# Reading an antibody interface on an integrase DNA-binding protein

The surface this antibody covers is one face of a helix, together with a neighbouring strand and the chain's tail. Alanines and a leucine make the middle of that face nonpolar, while charged and polar side chains line its edges. It belongs to an integrase DNA-binding domain-containing protein from Pseudomonadota.

Target sequence: MALTDTAIKQAKPASKPYTFTDGDGLSLQVPTTGSKRWHFRFYWHDKQLRISLGIYPNVSLKEASQRREAARALVADNIDPRSRRQQYA

Starting antibody Fv: VH: QVQLVQSGAEVKKPGASVKVSCKASGYTFDAYSLNWVRQAPRQGLEWMGMILPYFDTTRYAQKFKDRVTMTRDTSTSTVYMELSSLRSEDTAVYYCARVRYYGGLPSALDYWGQGTLVTVSS VL: DIVMTQTPLSLSVTPGQPASISCRSSESLVDSKGNTFLYWYLHKPGQPPQLLIYLASNRASGVPDRFSGSGSGTDFTLKISRVEAEDVGVYYCMQSLETPYTFGGGTKVEIK

Predicted starting complex, target first:
Amino acid sequence: MALTDTAIKQAKPASKPYTFTDGDGLSLQVPTTGSKRWHFRFYWHDKQLRISLGIYPNVSLKEASQRREAARALVADNIDPRSRRQQYA
Amino acid sequence: QVQLVQSGAEVKKPGASVKVSCKASGYTFDAYSLNWVRQAPRQGLEWMGMILPYFDTTRYAQKFKDRVTMTRDTSTSTVYMELSSLRSEDTAVYYCARVRYYGGLPSALDYWGQGTLVTVSS
Amino acid sequence: DIVMTQTPLSLSVTPGQPASISCRSSESLVDSKGNTFLYWYLHKPGQPPQLLIYLASNRASGVPDRFSGSGSGTDFTLKISRVEAEDVGVYYCMQSLETPYTFGGGTKVEIK
Repeated sequence: MALTDTAIKQAKPASKPYTFTDGDGLSLQVPTTGSKRWHFRFYWHDKQLRISLGIYPNVSLKEASQRREAARALVADNIDPRSRRQQYA
Repeated sequence: QVQLVQSGAEVKKPGASVKVSCKASGYTFDAYSLNWVRQAPRQGLEWMGMILPYFDTTRYAQKFKDRVTMTRDTSTSTVYMELSSLRSEDTAVYYCARVRYYGGLPSALDYWGQGTLVTVSS
Repeated sequence: DIVMTQTPLSLSVTPGQPASISCRSSESLVDSKGNTFLYWYLHKPGQPPQLLIYLASNRASGVPDRFSGSGSGTDFTLKISRVEAEDVGVYYCMQSLETPYTFGGGTKVEIK
């Protein structure tokens, strides 16, 4: 099921961290304490990796989804989204 | 509404550098790559490279990689393209353009800035 | 780099008549999911380029239905069923399958 704003707002900490998944590598981590965090999971050279897309609610579901799409496009172009200021030939 | 507003025309001498700005509004600035495309007089369109502001990730066309630098300022929603060691053949209109994504892939350059004429003459 | 070749270099068209522009890529523009990364732009005098067609055959928002794109693989066509005065400009195809993104050489469309 795709995430909704309502489900995210209502998500509460549990005894262990847990994660909601949204399609195409986007997820929201709900920690035991602190802020909910957006992640993007992807494969890079046969390893599964993840990067942060920001903190809920400062970064909304819409904004996180847009960042996920941009990161997916980088990976599709063989550009590592973790790298700052890459210059490829 | 999406807008890309570029800095004004510039006249430079060979060997100098030029820095063109592109201020974005009307969308989530850091989640869309901005691409730079130029057109020399009586020539076609030529892609120079891109920057994705959230990640500060760049990709440059091989032709320009040693002379171009793209940067961003998230606080002003502005991207910069700097081209160094200018030559007369760098005389062109320089455009910034936003990529639209489709199915998680870069798709079309859907919104374009108004263009910036850079003239390189001795 | 993927080379994009457009023909003709120019067209002179009587108003109301059809026009057809060809674009050929040096490699297939189709990905493993069947998407075709081919686009058409119109560059009108005094304006920035304008997206007409995305993913080979889809009209961009606000583009009249007299414009249509077709083709797959390496051969693509933009058709204008009835050319109007506002259609004057240079038409470009572009690919986004891989960087660097590359454009065709352009086709200038004029009214007779």

All structures and binding effects described here come from computation, and none has been measured. Binder residues carry HC (heavy chain) or LC (light chain) and are numbered sequentially along each chain; unprefixed residues are the target's. Each variant is built on, and compared with, the incumbent, the best design so far.

## Histidine in place of HC Ala31

With histidine in place of HC Ala31, the variant is predicted to bind much more weakly than the starting design. The alanine, in CDR-H1, rests against Gln66 and Arg67 on the helix. The variant has no reliable pose, but a plausible reading is that an imidazole ring cannot fit where a methyl group does. Alanine stays.

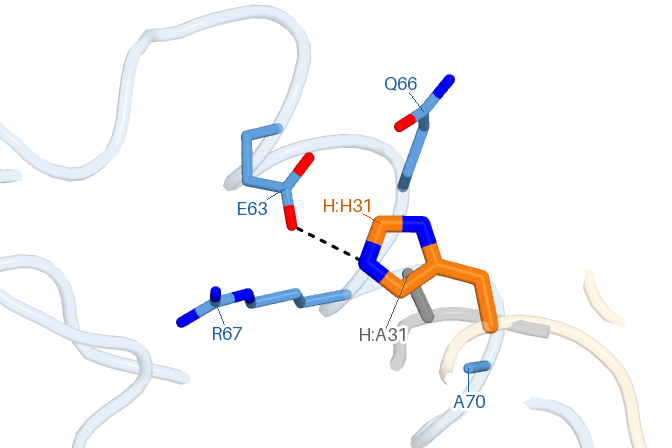
Histidine in place of HC Ala31 near Glu63, Gln66, Arg67 and Ala70, with the old side chain gray, the new one orange and target residues blue. The close-ups each come from a single predicted structure, whose polar contacts are dashed; the discussion ignores those that don't recur across predictions.

## Asparagine in place of HC Thr28, isoleucine in place of HC Thr58

Asparagine in place of HC Thr28, with isoleucine in place of HC Thr58, improves predicted binding and gives a new incumbent. Asparagine keeps threonine's hydrogen bond to Gln66 but drops its packing on Glu63. In CDR-H2, HC position 58 goes from grazing the tail to forming a backbone hydrogen bond with Gln86, while HC Arg59 loses its bond to the Asp77 backbone. Isoleucine favors extended backbones and may encourage pairing with the tail, though neither edit is tested alone.

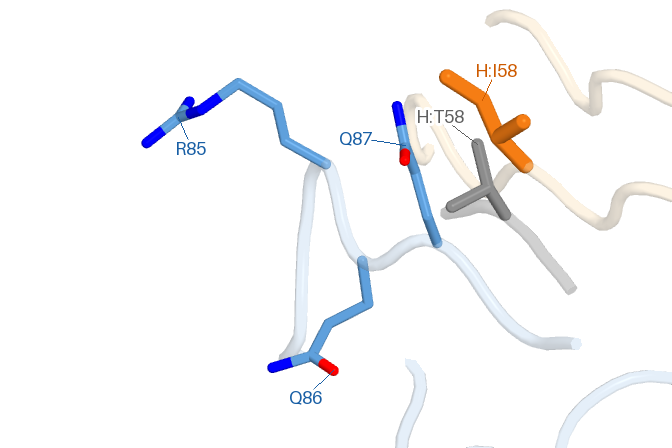
Isoleucine in place of HC Thr58, beside Arg85, Gln86 and Gln87.

## Tryptophan in place of HC Leu52, phenylalanine in place of HC Tyr54

Tryptophan in place of HC Leu52 and phenylalanine in place of HC Tyr54 give far lower predicted affinity, so neither is kept. The leucine covers Ala70 and Leu74; the tyrosine lies against Leu53 and Arg67 and hydrogen-bonds to the Ser52 backbone. No dependable pose emerges. Tryptophan may crowd the helix, but its effect cannot be separated from the loss of tyrosine's hydroxyl.

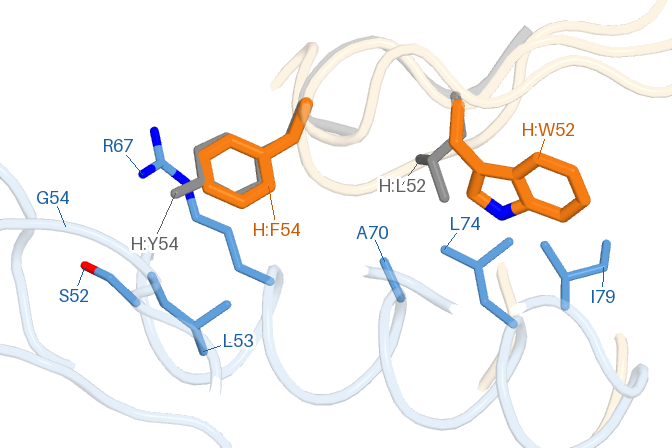
Tryptophan in place of HC Leu52 and phenylalanine in place of HC Tyr54, with Ser52, Leu53, Arg67, Ala70 and Leu74.

## Glutamine in place of HC Asn28, methionine in place of HC Leu52

Glutamine in place of HC Asn28, alongside methionine in place of HC Leu52, leaves predicted binding essentially unchanged. The longer amide trades the Gln66 hydrogen bond for one to the Glu63 backbone and also packs against that residue. Methionine, flexible and nonpolar, covers Ala70 and Leu74 as leucine does. These look like even exchanges, and the incumbent stands.

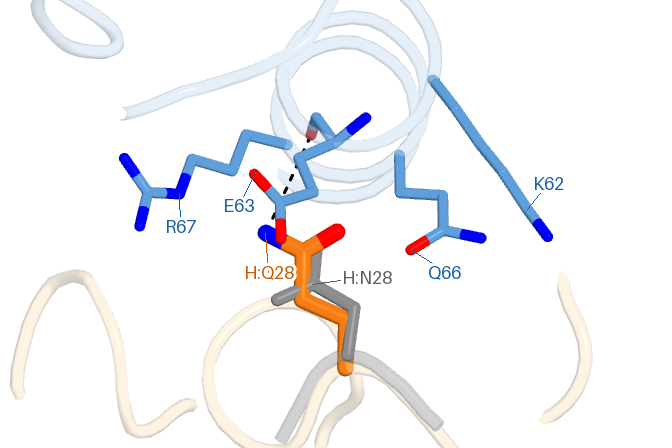
Glutamine in place of HC Asn28, near Lys62, Glu63, Gln66 and Arg67.

## Arginine in place of HC Leu105

The variant with arginine in place of HC Leu105 is predicted to bind more tightly and becomes the incumbent. This CDR-H3 leucine hardly reaches Ala76, whereas arginine packs against it. No salt bridge appears, so reach may matter more than charge. Elsewhere, HC Thr57 gains a hydrogen bond to the Ser83 backbone and HC Gly104 loses its backbone bond with Ala73.

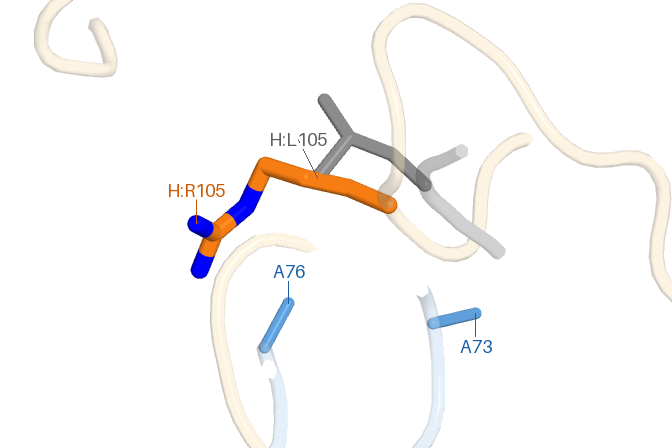
Arginine in place of HC Leu105, beside Ala73 and Ala76.

## Valine in place of HC Phe55

Valine in place of HC Phe55 sharply reduces predicted binding. The phenyl ring sits among Ile51, Ala71, Leu74 and Pro81, where strand, helix and loop form a nonpolar patch. The variant cannot be placed with confidence. Valine is also hydrophobic but is probably too short to span this patch, and phenylalanine is retained.

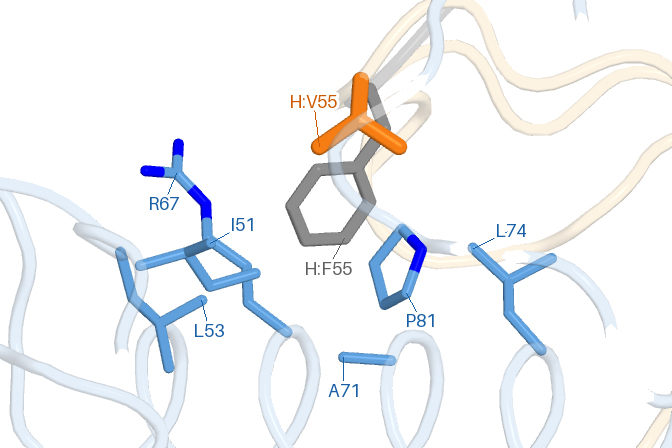
Valine in place of HC Phe55, overlaid near Ile51, Leu53, Arg67, Ala71, Leu74 and Pro81.

## Glycine in place of HC Tyr54, asparagine in place of HC Arg105

With glycine in place of HC Tyr54 and asparagine in place of HC Arg105, predicted affinity is much lower, and the incumbent holds. Glycine removes the side chain that meets Ser52, Leu53 and Arg67, and asparagine shortens the one that reaches Ala76. Lost packing in either loop could be responsible, but there is no trustworthy pose to check.

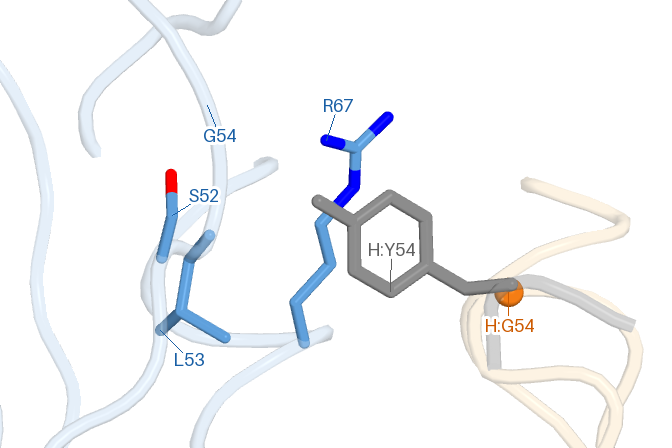
Glycine in place of HC Tyr54, overlaid near Ser52, Leu53, Gly54 and Arg67.

## Methionine in place of HC Thr57, arginine in place of HC Pro106

Methionine in place of HC Thr57 plus arginine in place of HC Pro106 greatly reduces predicted binding. The binder adopts a different pose. Methionine keeps threonine's contact with Leu74 and adds Ile79, but lacks the hydrogen bond to Ser83. Proline rests on Ala73 and Asp77, whereas arginine finds no stable partner. Losing proline's rigid ring may unsettle CDR-H3, though either edit could drive the shift. Both are discarded.

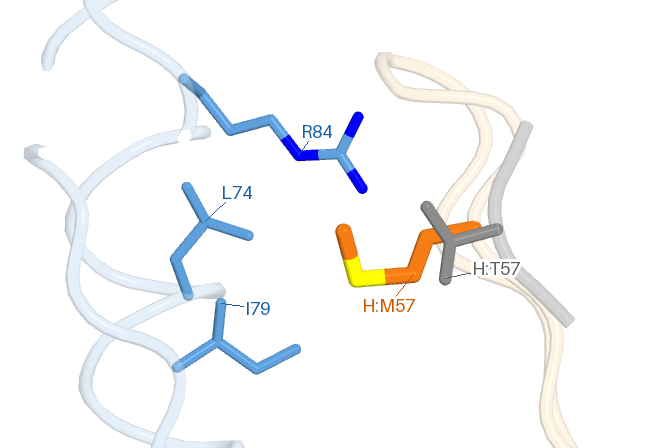
Methionine in place of HC Thr57, superimposed near Leu74, Ile79 and Arg84.

## Aspartate in place of HC Asn28, valine in place of HC Tyr32

Carrying aspartate in place of HC Asn28 and valine in place of HC Tyr32, this variant is predicted to bind far more weakly and is dropped. Asparagine's hydrogen bond to Gln66 disappears, as do tyrosine's glancing contact there and the bond from HC Thr57 to Ser83. Aspartate may be repelled by nearby Glu63, and the aromatic ring may help shape CDR-H1.

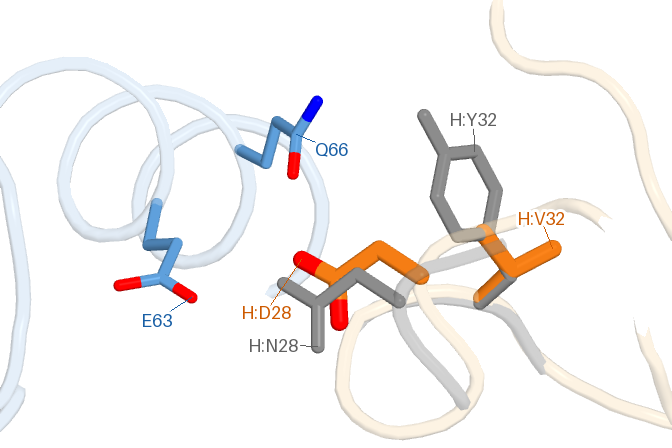
Aspartate in place of HC Asn28 and valine in place of HC Tyr32, with Glu63 and Gln66.

## Leucine in place of HC Tyr54, serine in place of LC Thr99

Leucine in place of HC Tyr54 and serine in place of LC Thr99 yield higher predicted affinity, and both enter the incumbent. Leucine keeps the packing on Arg67 while giving up Leu53 and the Ser52 hydrogen bond. In CDR-L3, threonine only brushes Asp77, but serine hydrogen-bonds to it through both side chain and backbone. HC Asn28 also gains contact with Glu63, and HC Pro106 leaves Asp77. The new bonds may outweigh the losses, but the credit belongs to the pair.

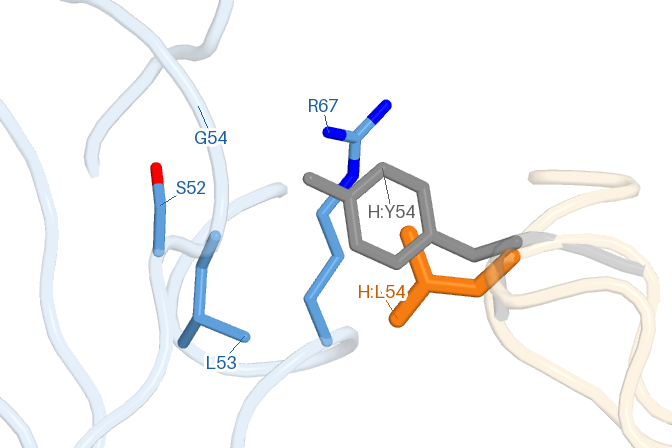
Leucine in place of HC Tyr54, near Ser52, Leu53, Gly54 and Arg67.

## Leucine in place of HC Arg105, phenylalanine in place of HC Pro106

With leucine in place of HC Arg105 and phenylalanine in place of HC Pro106, predicted binding is greatly reduced. The incumbent's arginine packs against Ala76 and hydrogen-bonds to its backbone; leucine scarcely touches it. Phenylalanine exchanges proline's contact with Ala73 for packing on Asp77 and a backbone bond with Ala76. Undoing the earlier arginine edit probably explains part of the loss, and replacing proline may add to it. Neither edit is kept.

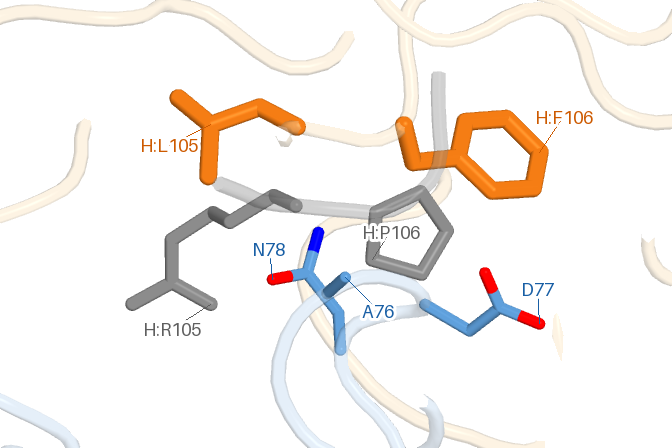
Leucine in place of HC Arg105 and phenylalanine in place of HC Pro106, superimposed near Ala76, Asp77 and Asn78.

## Isoleucine in place of HC Thr57, lysine in place of HC Arg59

Isoleucine in place of HC Thr57, paired with lysine in place of HC Arg59, leaves predicted affinity about level. Isoleucine extends the packing from Leu74 to Pro81 and Ser83. Lysine still lies along Ile79 and the tail but lacks arginine's salt bridge to Asp77 and its bonds to the Asp77 and Asn78 backbones. Added packing may offset the lost polar contacts. The incumbent remains.

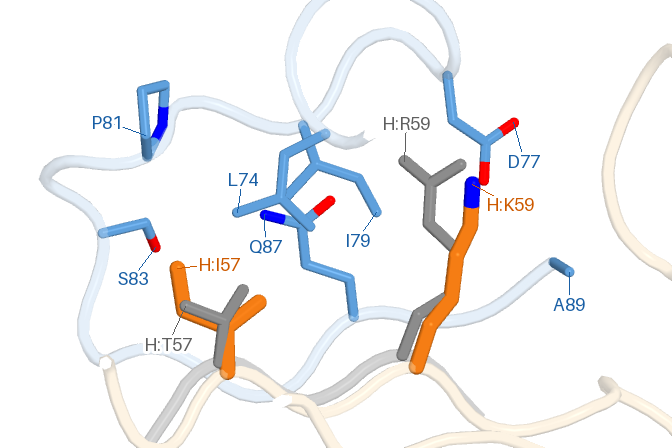
Isoleucine in place of HC Thr57 and lysine in place of HC Arg59, with Leu74, Asp77, Ile79, Pro81 and Ser83.

## Glutamate in place of HC Asp30

Glutamate in place of HC Asp30 makes no appreciable difference to predicted binding, so aspartate stays. Either acid forms a salt bridge with Arg67 while sitting near the like charge of Glu63. The position appears to tolerate the extra length, even though HC Ala31 loses its contact with Arg67.

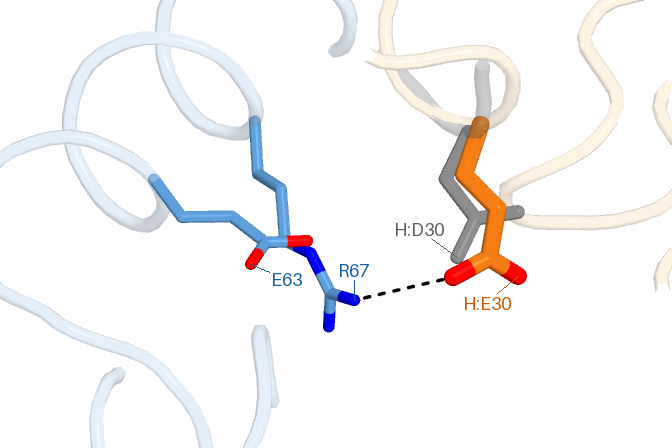
Glutamate in place of HC Asp30, beside Glu63 and Arg67.

## Aspartate in place of HC Leu54, serine in place of HC Ile58

Aspartate in place of HC Leu54, with serine in place of HC Ile58, produces much lower predicted affinity and is set aside. In the incumbent, leucine leans on Arg67 and the isoleucine backbone pairs with Gln87. The variant has no convincing pose. Short polar side chains might weaken both the packing and the extended shape of this stretch.

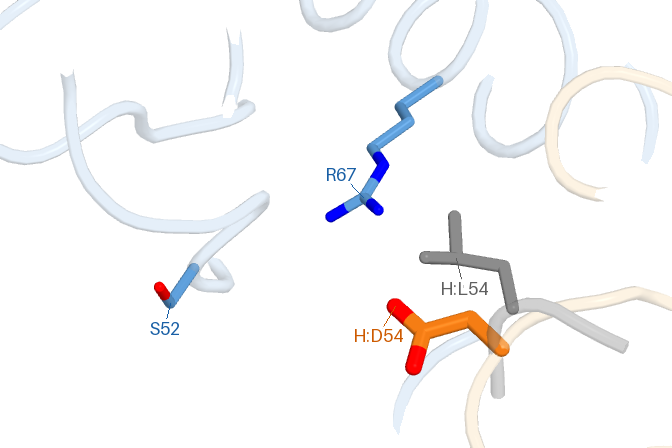
Aspartate in place of HC Leu54, overlaid near Ser52 and Arg67.

## Aspartate in place of HC Leu54, glutamine in place of HC Asp56

A variant combining aspartate in place of HC Leu54 with glutamine in place of HC Asp56 is predicted to bind much more weakly. Its pose is also unresolved, and the incumbent holds. HC Asp56 only skims Arg84, so suspicion falls on the edit shared with the previous variant, although it is never isolated. Arg67 may suit a packing partner here better than another acid.

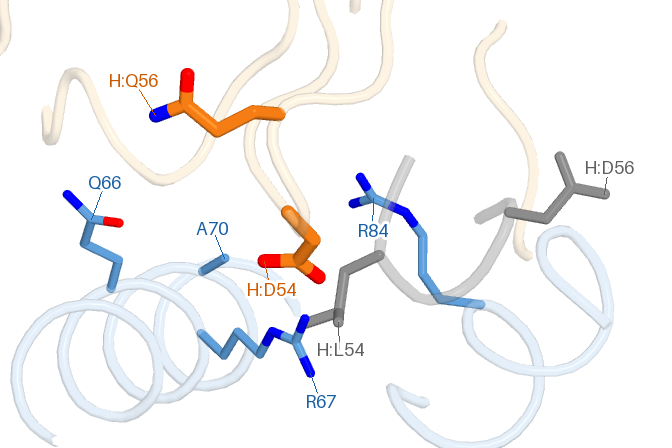
Aspartate in place of HC Leu54 and glutamine in place of HC Asp56, with Gln66, Arg67, Ala70 and Arg84.

## Valine in place of HC Ile58, phenylalanine in place of HC Tyr101

Valine in place of HC Ile58 and phenylalanine in place of HC Tyr101 reduce predicted binding and are not kept. Phenylalanine covers Glu69, Ala70 and Ala73 as tyrosine does. Valine loses the backbone bond with Gln87, as does HC Tyr60. Looser pairing with the tail is a possible cause, despite new bonds from HC Tyr32 to Gln66 and HC Asp56 to Arg85, but the missing hydroxyl cannot be excluded.

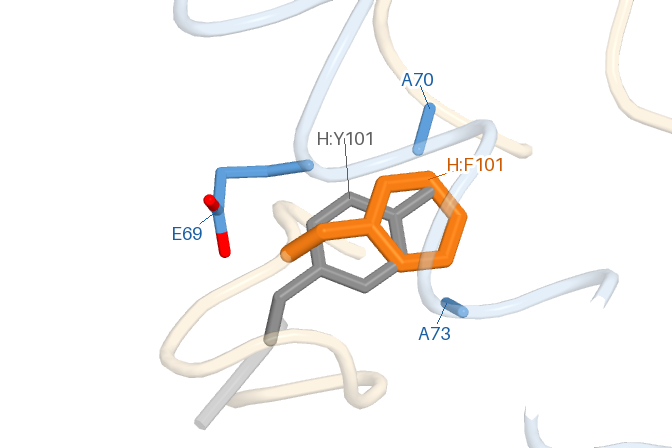
Phenylalanine in place of HC Tyr101, beside Glu69, Ala70 and Ala73.

## Methionine in place of HC Thr57, arginine in place of HC Gly104

With methionine in place of HC Thr57 and arginine in place of HC Gly104, predicted affinity is far lower, leaving the incumbent as it is. The pose changes, and HC position 57 moves from Leu74 to Arg85 and Tyr88. Glycine grazes the helix, whereas arginine lies against Ser83, forming a salt bridge with Asp80 near positively charged Arg82. Either larger side chain may be incompatible with the original fit.

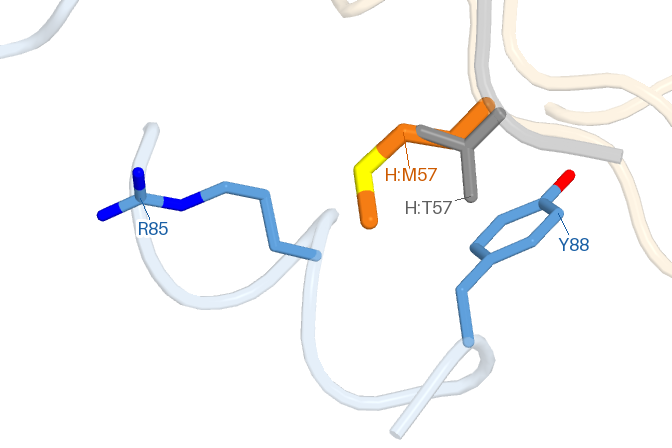
Methionine in place of HC Thr57, superimposed near Arg85 and Tyr88.

## Tyrosine in place of LC Lys33

Tyrosine in place of LC Lys33 strongly reduces predicted binding, so lysine stays. This CDR-L1 lysine sits near the target's Arg72, and removing a like charge would ordinarily seem helpful. The variant gives no reliable pose, and the contacts do not explain the result.

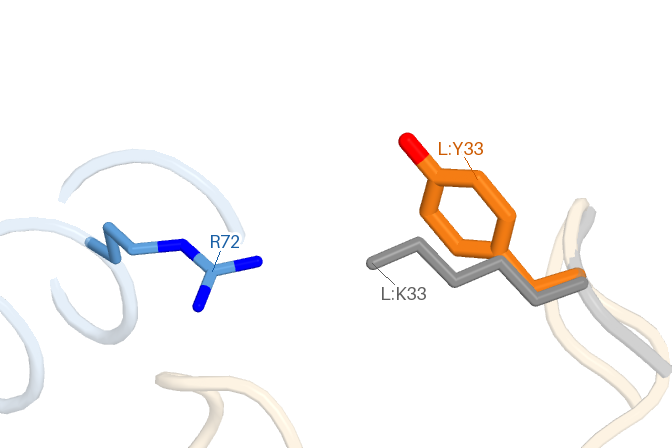
Tyrosine in place of LC Lys33, overlaid near Arg72.

## The final design and what the target asks for

The best design overall is the one formed by adding HC Leu54 and LC Ser99 to HC Asn28, HC Ile58 and HC Arg105. It is predicted to bind much more tightly than the start, with moderate confidence in the modelled interface.

Final sequence: VH: QVQLVQSGAEVKKPGASVKVSCKASGYNFDAYSLNWVRQAPRQGLEWMGMILPLFDTIRYAQKFKDRVTMTRDTSTSTVYMELSSLRSEDTAVYYCARVRYYGGRPSALDYWGQGTLVTVSS VL: DIVMTQTPLSLSVTPGQPASISCRSSESLVDSKGNTFLYWYLHKPGQPPQLLIYLASNRASGVPDRFSGSGSGTDFTLKISRVEAEDVGVYYCMQSLESPYTFGGGTKVEIK

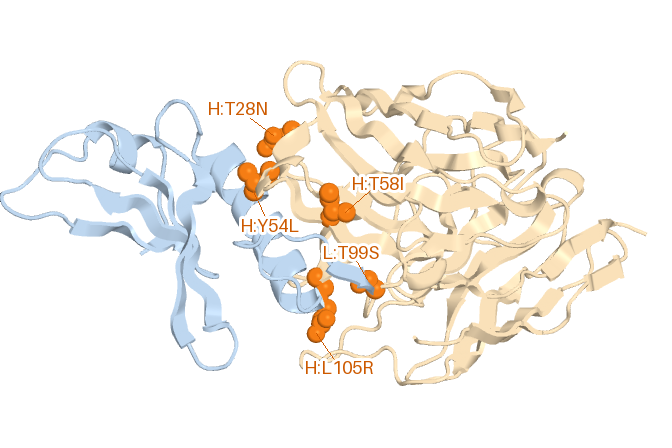
The whole final complex, with the target pale blue, the binder pale orange and side chains that differ from the start as orange spheres.

The predictions favor nonpolar cover for the middle of the site: a large ring at HC 55, leucine or methionine at HC 52, tyrosine at HC 101 and proline at HC 106. Around Gln66 and Arg67, they favor a neutral polar residue at HC 28, an acid at HC 30, a small side chain at HC 31 and a packing residue such as leucine at HC 54. Toward the other end, the preferred arrangement has HC Arg105 reaching Ala76, LC Ser99 bonding to Asp77, and HC Ile58 through HC Tyr60 running along the tail.

The single edits argue against histidine at HC 31, valine at HC 55 and tyrosine at LC 33. Paired edits, with less certainty about the cause, also disfavor tryptophan at HC 52, aspartate at HC 28, glycine or aspartate at HC 54, methionine at HC 57, smaller residues at HC 58, and bulky replacements for HC Gly104 or HC Pro106.